The target is polynucleotide kinase, or possibly one domain of it, and the binder is a 67-residue minibinder.

Target sequence: MDNFMTNLTVPPGFEDQLNNIAIDFDGVIHTFDKGWNDGTCYGEPIPGSIDAIKKLSKKYKIIIFTAKAKPNRPLVNGKTGIELVKDWLKKYEIFDCIQEITCEKPHANIYIDDRGYRFQNWNDTLREIEDLI

Starting binder sequence: SNYPWRENMRLSVTARNEDGTVTKYEFPDARIKYEERDGELYLIVEADGKTYEFPAKDAGMRIFFPQ

Structure prediction before any mutation:
């Protein structure tokens, strides 16, 4: 069976991105109803997220792409945002499914983000964008 | 505040220079800590017996796990 995703080429040294999925944390994996609140990972799993991560990790490399990974945020009880995310992932037993946590946009096949816009063409984008923001 | 060294990890740091250019550092095996200096946060990286210091406001980070 042909895999249309394997027809994409990448710059030398970026071959791993052909199997990568980048997933946002807040609002995609982790509920975020209160926003930043106390800076902790206070949310529960978004329904279906734990099972989805486990299933996807069998075939793909999972990268968490999140603003919580920025170095320039206040430490919370002496912990960085990455450490808080890591602790949460361990609490829900999916840390072993994750290959990377980053605040920089990774090279990936697809980006799963609750604020994402699936681009088709600029005419549709210009028509739609102001109703979506 | 005194923040402890974290355990060794694989990471990359993207550092914004004063001239607006960006330098990417690859650390296959390093430990990190944070220091507050005059109300600003610094990321301190120690690798191969060398110490690197990055203003956190000018740094991006990727941490890689062995699994």
């Amino acid at each position: 069976m042909d895999n249309f995703m394997t027809n994409l080429t990448v710059p030398p040294g970026f071959e791993d991105q052909l199997n990568n999925i980048a997933i946002d944390f807040d609002g995609v994996i982790h509920t975020f109803d209160k926003g930043w609140n106390d800076g902790t990972c206070y949310g529960e799993p978004i329904p279906g997220s734990i099972d989805a991560i486990k299933k996807l990790s069998k075939k793909y490399k999972i990268i968490i792409f999140t603003a919580k990974a920025k170095p320039n945020r206040p430490l919370v009880n002496g912990k960085t945002g990455i450490e808080l995310v890591k602790d949460w992932l361990k609490k829900y037993e999916i840390f072993d499914c994750i290959q990377e946590i980053t605040c920089e946009k990774p090279h990936a096949n697809i980006y799963i983000d609750d604020r994402g816009y699936r681009f088709q063409n600029w005419n549709d984008t210009l028509r739609e964008i102001e109703d979506l923001i | 505040s005194n923040y402890p060294w974290r355990e060794n990890m694989r990471l990359s740091v993207t550092a914004r220079n004063e001239d607006g250019t960006v330098t990417k550092y690859e650390f296959p095996d390093a430990r990190i800590k944070y220091e507050e200096r005059d109300g600003e946060l610094y990321l301190i990286v120690e690798a191969d017996g060398k110490t690197y210091e990055f203003p956190a406001k000018d740094a991006g980070m990727r941490i890689f796990f062995p699994q």

The site on the target comprises a strand from Glu100 to Thr102, its flanking loops, a loop running from Pro71 to Thr80, and helical residues including Ile82, Glu83 and Phe95. The binder's sixth strand pairs with the target strand through backbone hydrogen bonds. Nothing here is measured: both the structures and the binding outcomes are computed.

Step 1 starts from this design. With Ala59→Ile + Ile63→Val, the binder appears in the model to bind the target far more tightly. Ala59 only grazes target Pro71, whereas isoleucine packs against its ring, plausibly burying more nonpolar surface. Val63 retains the packing on target Ile82 and the backbone bond to Ile101, while binder Met61 loses its backbone bond to Cys103. Neither mutation is tested alone, and both enter the running best.

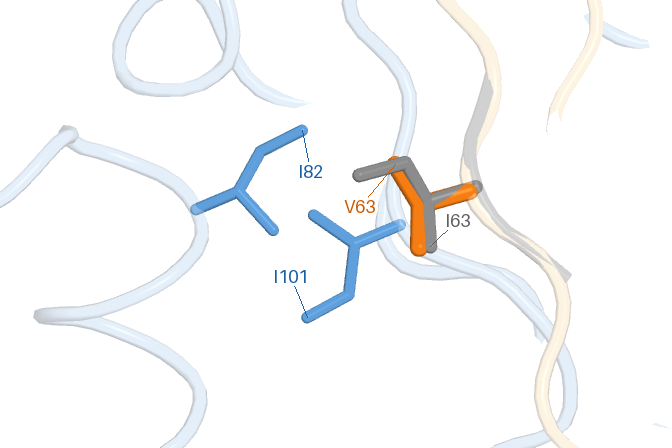
Ile63→Val beside target Ile82 and Ile101, with the old side chain in gray, the new one in orange and target residues in blue. Dashes in these pictures mark polar contacts in a single prediction; the discussion ignores those that don't recur across predictions.

Step 2 places Gly60→Tyr on the binder: predicted binding falls sharply against the running best. Glycine makes only glancing contact with target Pro71, Cys103 and Glu104, and tyrosine packs against the latter two. Added contact is evidently not enough; the strand may need glycine's small size or backbone freedom here. Gly60 stays.

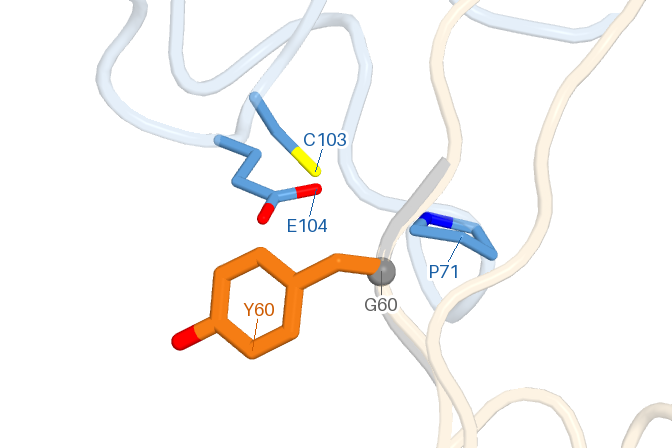
Gly60→Tyr with target Pro71, Cys103 and Glu104.

Once Arg62→Ile is in the sequence at step 3, affinity is expected to be much lower. Arginine lies across target Glu100, Thr102 and Glu104 and forms a salt bridge with Glu100. The variant has no reliable pose, but isoleucine cannot hydrogen-bond through its side chain and probably suits this polar, acidic face poorly. It is discarded.

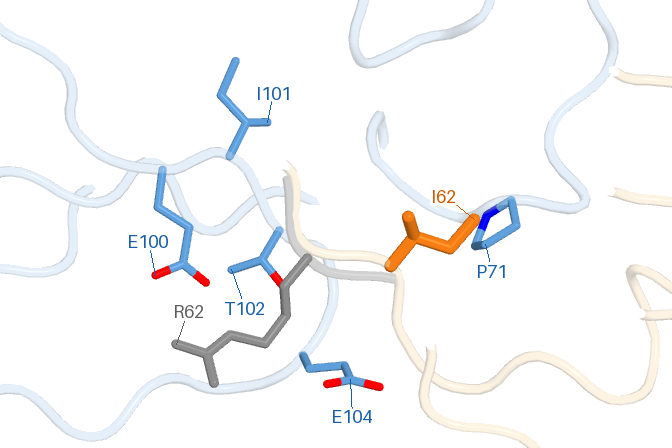
Arg62→Ile, overlaid on the earlier design's pose, with target Glu100, Thr102 and Glu104.

For this binder, Arg62→Asn + Gln67→Ile (step 4) is predicted to hinder binding severely. The complex cannot be modelled with confidence. Asparagine gives up the salt bridge to target Glu100, and isoleucine lacks the amide with which Gln67 bonds to the backbone of target Phe95 and Ile98. Either loss could matter, and the pair is dropped.

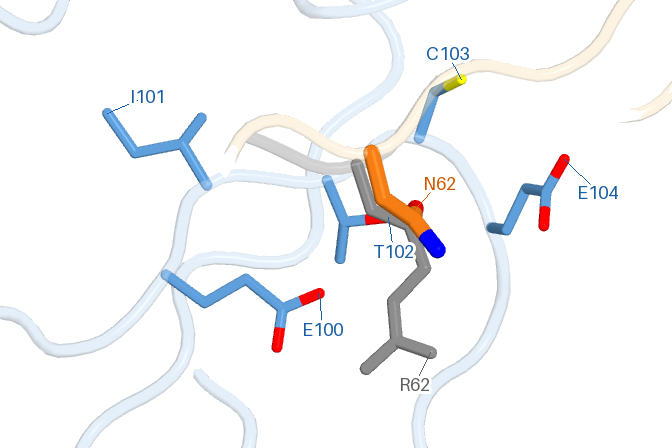
Arg62→Asn with the target segment from Glu100 to Glu104.

With Arg6→Lys + Gln67→Tyr at step 5, the modelled binder appears to bind much less tightly. Lysine reproduces arginine's hydrogen bond to target Gly78 and salt bridge with Glu83. Tyr67 merely rests on target Gln99, forfeiting the bonds to Phe95, Ile98 and Gln99 and the packing on Asp96. Binder Phe65 also loses Ile98, while Tyr34 picks up Leu75. Position 67 is the likelier cause, though not isolated, and neither mutation is kept.

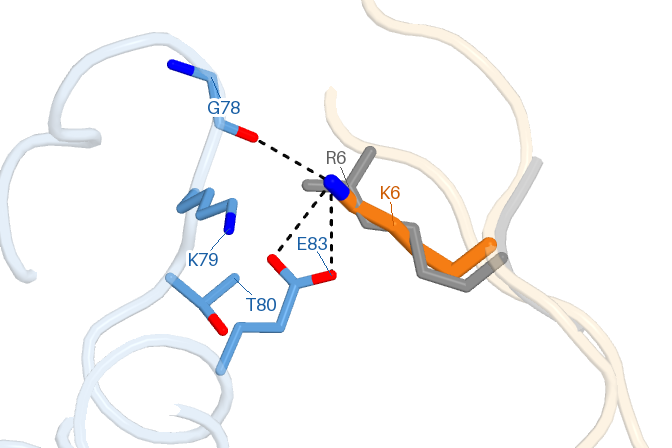
Arg6→Lys with target Gly78, Lys79, Thr80 and Glu83.

Step 6 puts Met61→Gln on the binder: computed binding is far below the running best. Methionine packs on target Pro71 while its backbone bonds to Thr102, and the variant yields no dependable pose. Glutamine is similar in length but polar, which suggests that this spot needs a hydrophobic side chain. Met61 is retained.

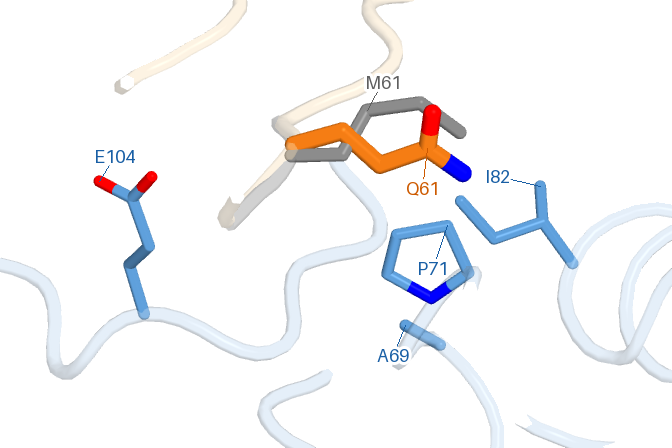
Met61→Gln with target Ala69, Pro71, Ile82 and Glu104.

Once Gly60→Val + Phe65→Lys is introduced at step 7, predicted affinity is much lower. No trustworthy pose emerges. Phe65 normally nestles among target Phe95 and Ile98 to Ile101, partly hydrophobic surroundings in which a charge would probably be costly. Valine also adds bulk at position 60, as tyrosine does in step 2. Both are rejected.

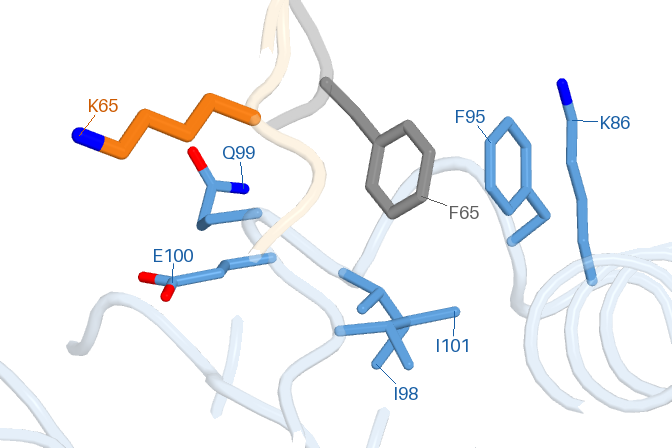
Phe65→Lys, overlaid on the earlier design's pose, with target Lys86, Phe95 and Ile98 to Ile101.

In step 8, Arg62→Ser + Gln67→Asn is predicted to help binding. Serine replaces the salt bridge with hydrogen bonds to target Glu100 and Thr102, so a positive charge appears dispensable if Glu100 keeps a polar partner. Asn67 preserves glutamine's contacts with a shorter amide side chain. Binder Met61 regains its backbone bond to Cys103, and binder Thr14 loses its bond to Glu104. The credit cannot be divided, and both mutations join the running best.

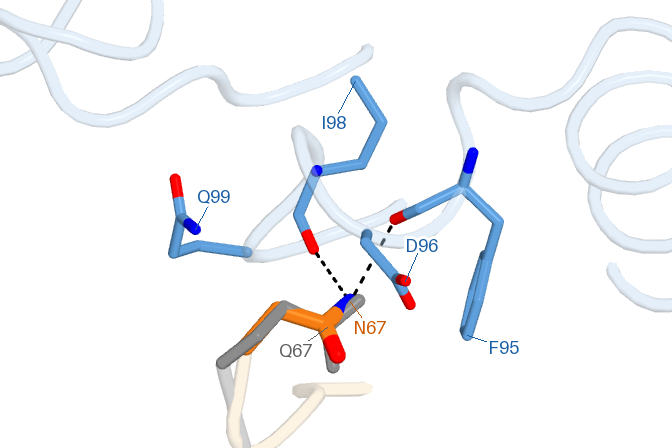
Gln67→Asn with target Phe95, Asp96, Ile98 and Gln99.

With Met61→Tyr at step 9, the binder is predicted to bind less tightly. Tyrosine packs on target Pro71 and Ile82, as methionine now does, and keeps the backbone bond to Thr102, but the bond to Cys103 disappears. The rigid ring may fit between the chains less well than flexible methionine, which stays.

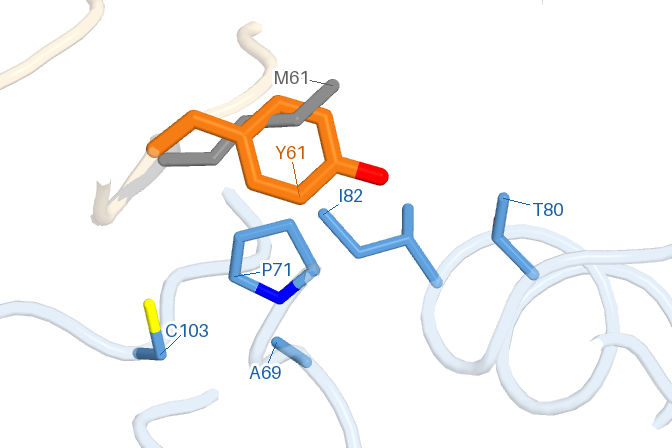
Met61→Tyr with target Ala69, Pro71, Thr80, Ile82 and Cys103.

Step 10 brings Tyr3→Trp + Phe65→Gln to the binder: predicted binding drops far below the running best. The variant's placement is uncertain. Tryptophan enlarges a ring that rests on target Leu75 and Gly78, while glutamine removes the ring lying among Lys86, Phe95, Ile98 and Ile101. Lost hydrophobic packing at 65 would agree with step 7, although neither step isolates it. The pair is set aside.

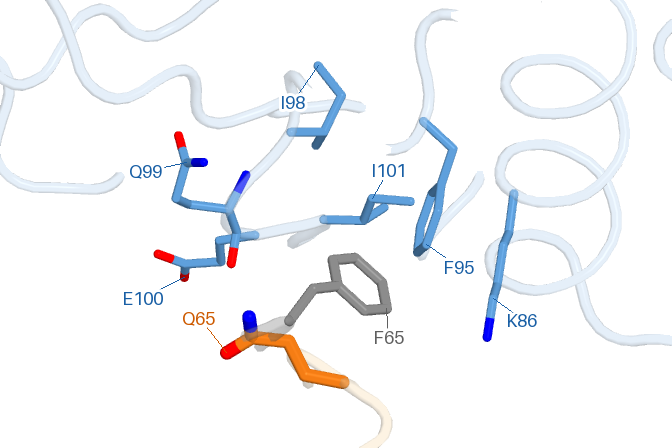
Phe65→Gln, overlaid on the earlier design's pose, with target Lys86, Phe95 and Ile98 to Ile101.

Once Tyr34→Trp is in place at step 11, computed affinity is much lower. Tryptophan keeps tyrosine's packing on target Thr80 and also reaches Pro71, but binder Ala56 loses contact with Asn72, and Phe65 with Ile98. The larger ring may shift how the whole binder sits. Tyr34 remains.

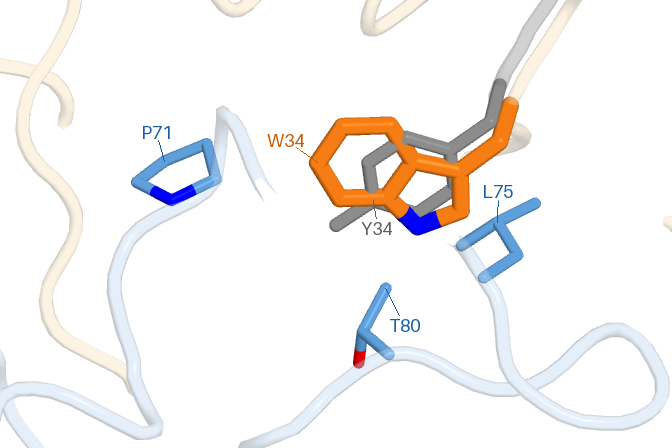
Tyr34→Trp with target Pro71, Leu75 and Thr80.

At step 12, Tyr34→Phe + Lys57→Ser is expected to hinder binding greatly. Phenylalanine still packs on target Thr80, serine brushes Asn72 as lysine does, and binder Thr14 even recovers its bond to Glu104. The contacts do not explain the decline, and the running best is unchanged.

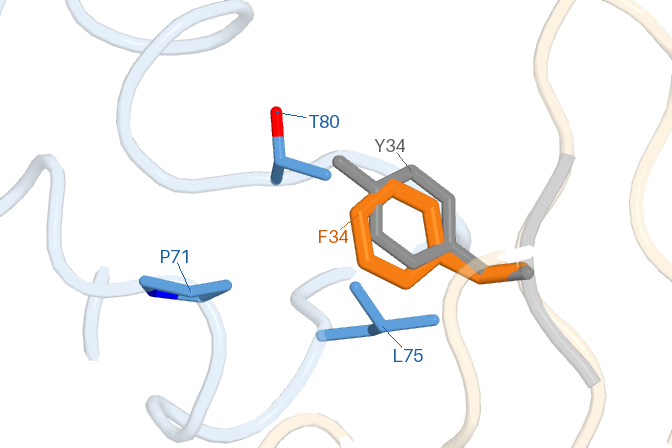
Tyr34→Phe with target Pro71, Leu75 and Thr80.

With Ser62→Asn + Phe65→Tyr at step 13, the binder appears in the model to bind far less tightly. Asn62 bonds to target Thr102 and Glu104 and abandons Glu100. Tyr65 keeps most of phenylalanine's contacts but loses Ile98, perhaps because its hydroxyl is hard to accommodate. Binder Met61 loses its bond to Cys103, while Thr14 bonds to Glu104. Either mutation could be responsible, and neither is kept.

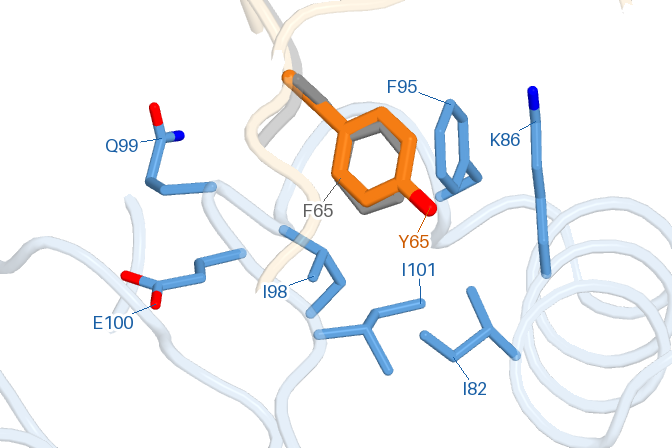
Phe65→Tyr with target Ile82, Lys86, Phe95 and Ile98 to Ile101.

Step 14 sets Ala56→Glu + Val63→Ile on the binder: modelled binding is down steeply from the running best. There is no credible pose to inspect. Isoleucine at 63 packs on target Ile82 in the starting design, so suspicion falls more on glutamate, which puts bulk and charge where alanine sits against target Pro71 and Asn72. Both are discarded.

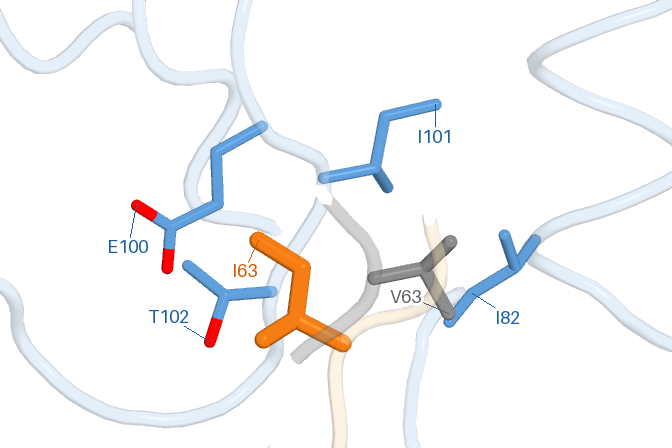
Val63→Ile, overlaid on the earlier design's pose, with target Ile82 and Glu100 to Thr102.

Once Ile59→Lys + Met61→Ile is in the sequence at step 15, affinity is predicted to be much lower. Both original residues pack on target Pro71, and the variant cannot be placed reliably. Lysine brings charge to that nonpolar ring, and branched isoleucine may not reproduce methionine's reach between Pro71 and Ile82. The running best stands.

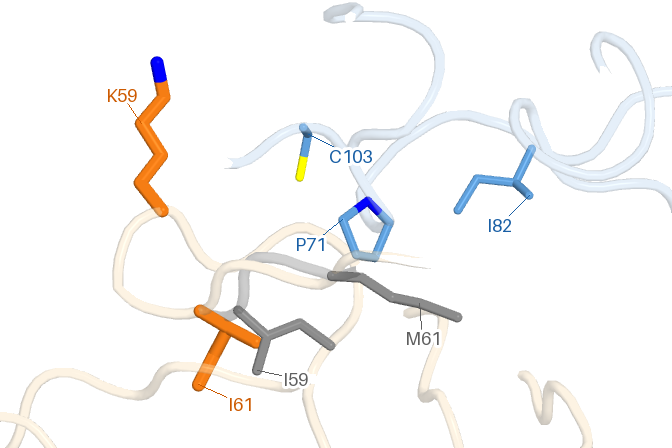
Ile59→Lys + Met61→Ile, overlaid on the earlier design's pose, with target Pro71, Ile82 and Cys103.

For this binder, Lys57→His + Phe64→His (step 16) is computed to hinder binding. His57 remains marginal to target Asn72, and His64 packs on Glu100 as phenylalanine does, so the contacts offer no clear reason. The pair is not carried forward.

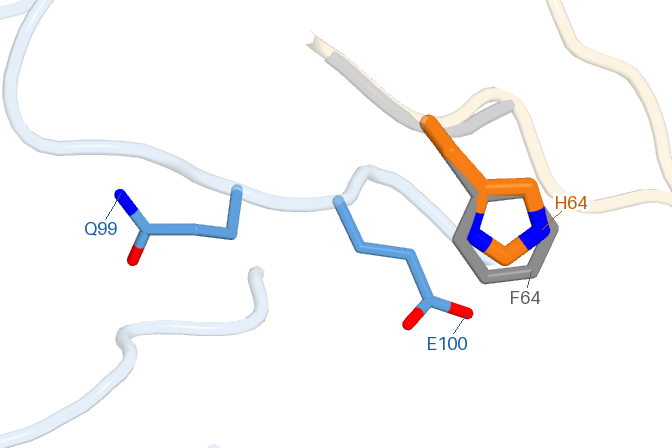
Phe64→His with target Gln99 and Glu100.

With Leu41→Tyr at step 17, the binder is predicted to bind more tightly. Leucine, on the binder's fourth strand, packs only on target Leu75. Tyrosine keeps that contact, extends to Pro74 and hydrogen-bonds to the Leu75 backbone. A ring with a polar tip plausibly suits a loop offering both nonpolar side chains and accessible backbone. The mutation is kept.

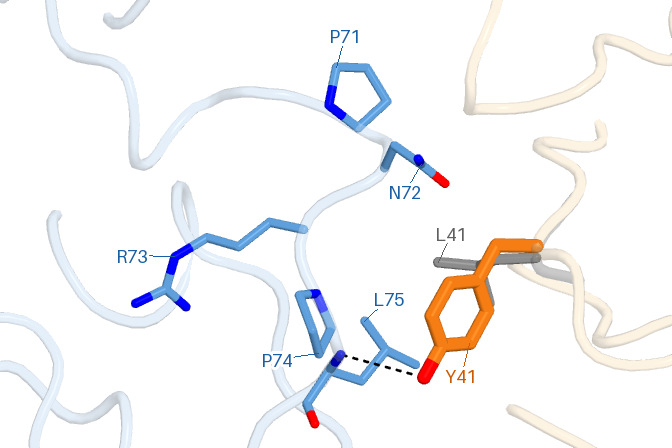
Leu41→Tyr with the target loop from Pro71 to Leu75.

The best design overall carries Leu41→Tyr + Ala59→Ile + Arg62→Ser + Ile63→Val + Gln67→Asn. Its interface is modelled with confidence, and its predicted binding is far better than that of the start.

Final binder sequence: SNYPWRENMRLSVTARNEDGTVTKYEFPDARIKYEERDGEYYLIVEADGKTYEFPAKDIGMSVFFPN

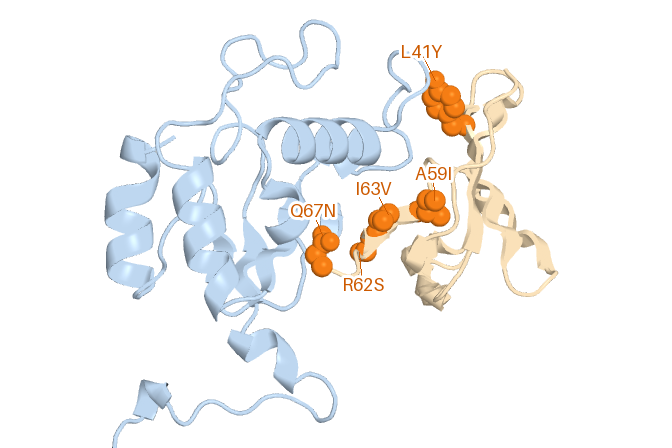
The final complex, with the target in pale blue, the binder in pale orange and side chains that differ from the start as orange spheres.

The predictions favor a binder that pairs its backbone with target Gln99 to Cys103 and matches its side chains to the surfaces alongside. Toward target Pro71 and Ile82, they favor hydrophobic residues at binder positions 59, 61 and 63: isoleucine, methionine and valine. Phenylalanine is preferred at 65, against target Phe95, Ile98 and Ile101. Position 62 does best with a polar partner for target Glu100, such as serine, and position 67 with an amide that bonds to the backbone of Phe95 and Ile98. Along the target's Pro71 to Thr80 loop, the favored design has tyrosines at 3, 34 and 41 and alanine at 56, with binder Arg6 pairing with target Glu83 nearby.

The predictions disfavor bulk at binder position 60, tryptophan at 34, glutamine or tyrosine at 61, and isoleucine at 62. Less certainly, because these mutations occur only in pairs, they argue against charge at 56 or 59, polar groups at 65, asparagine at 62 and loss of the amide at 67.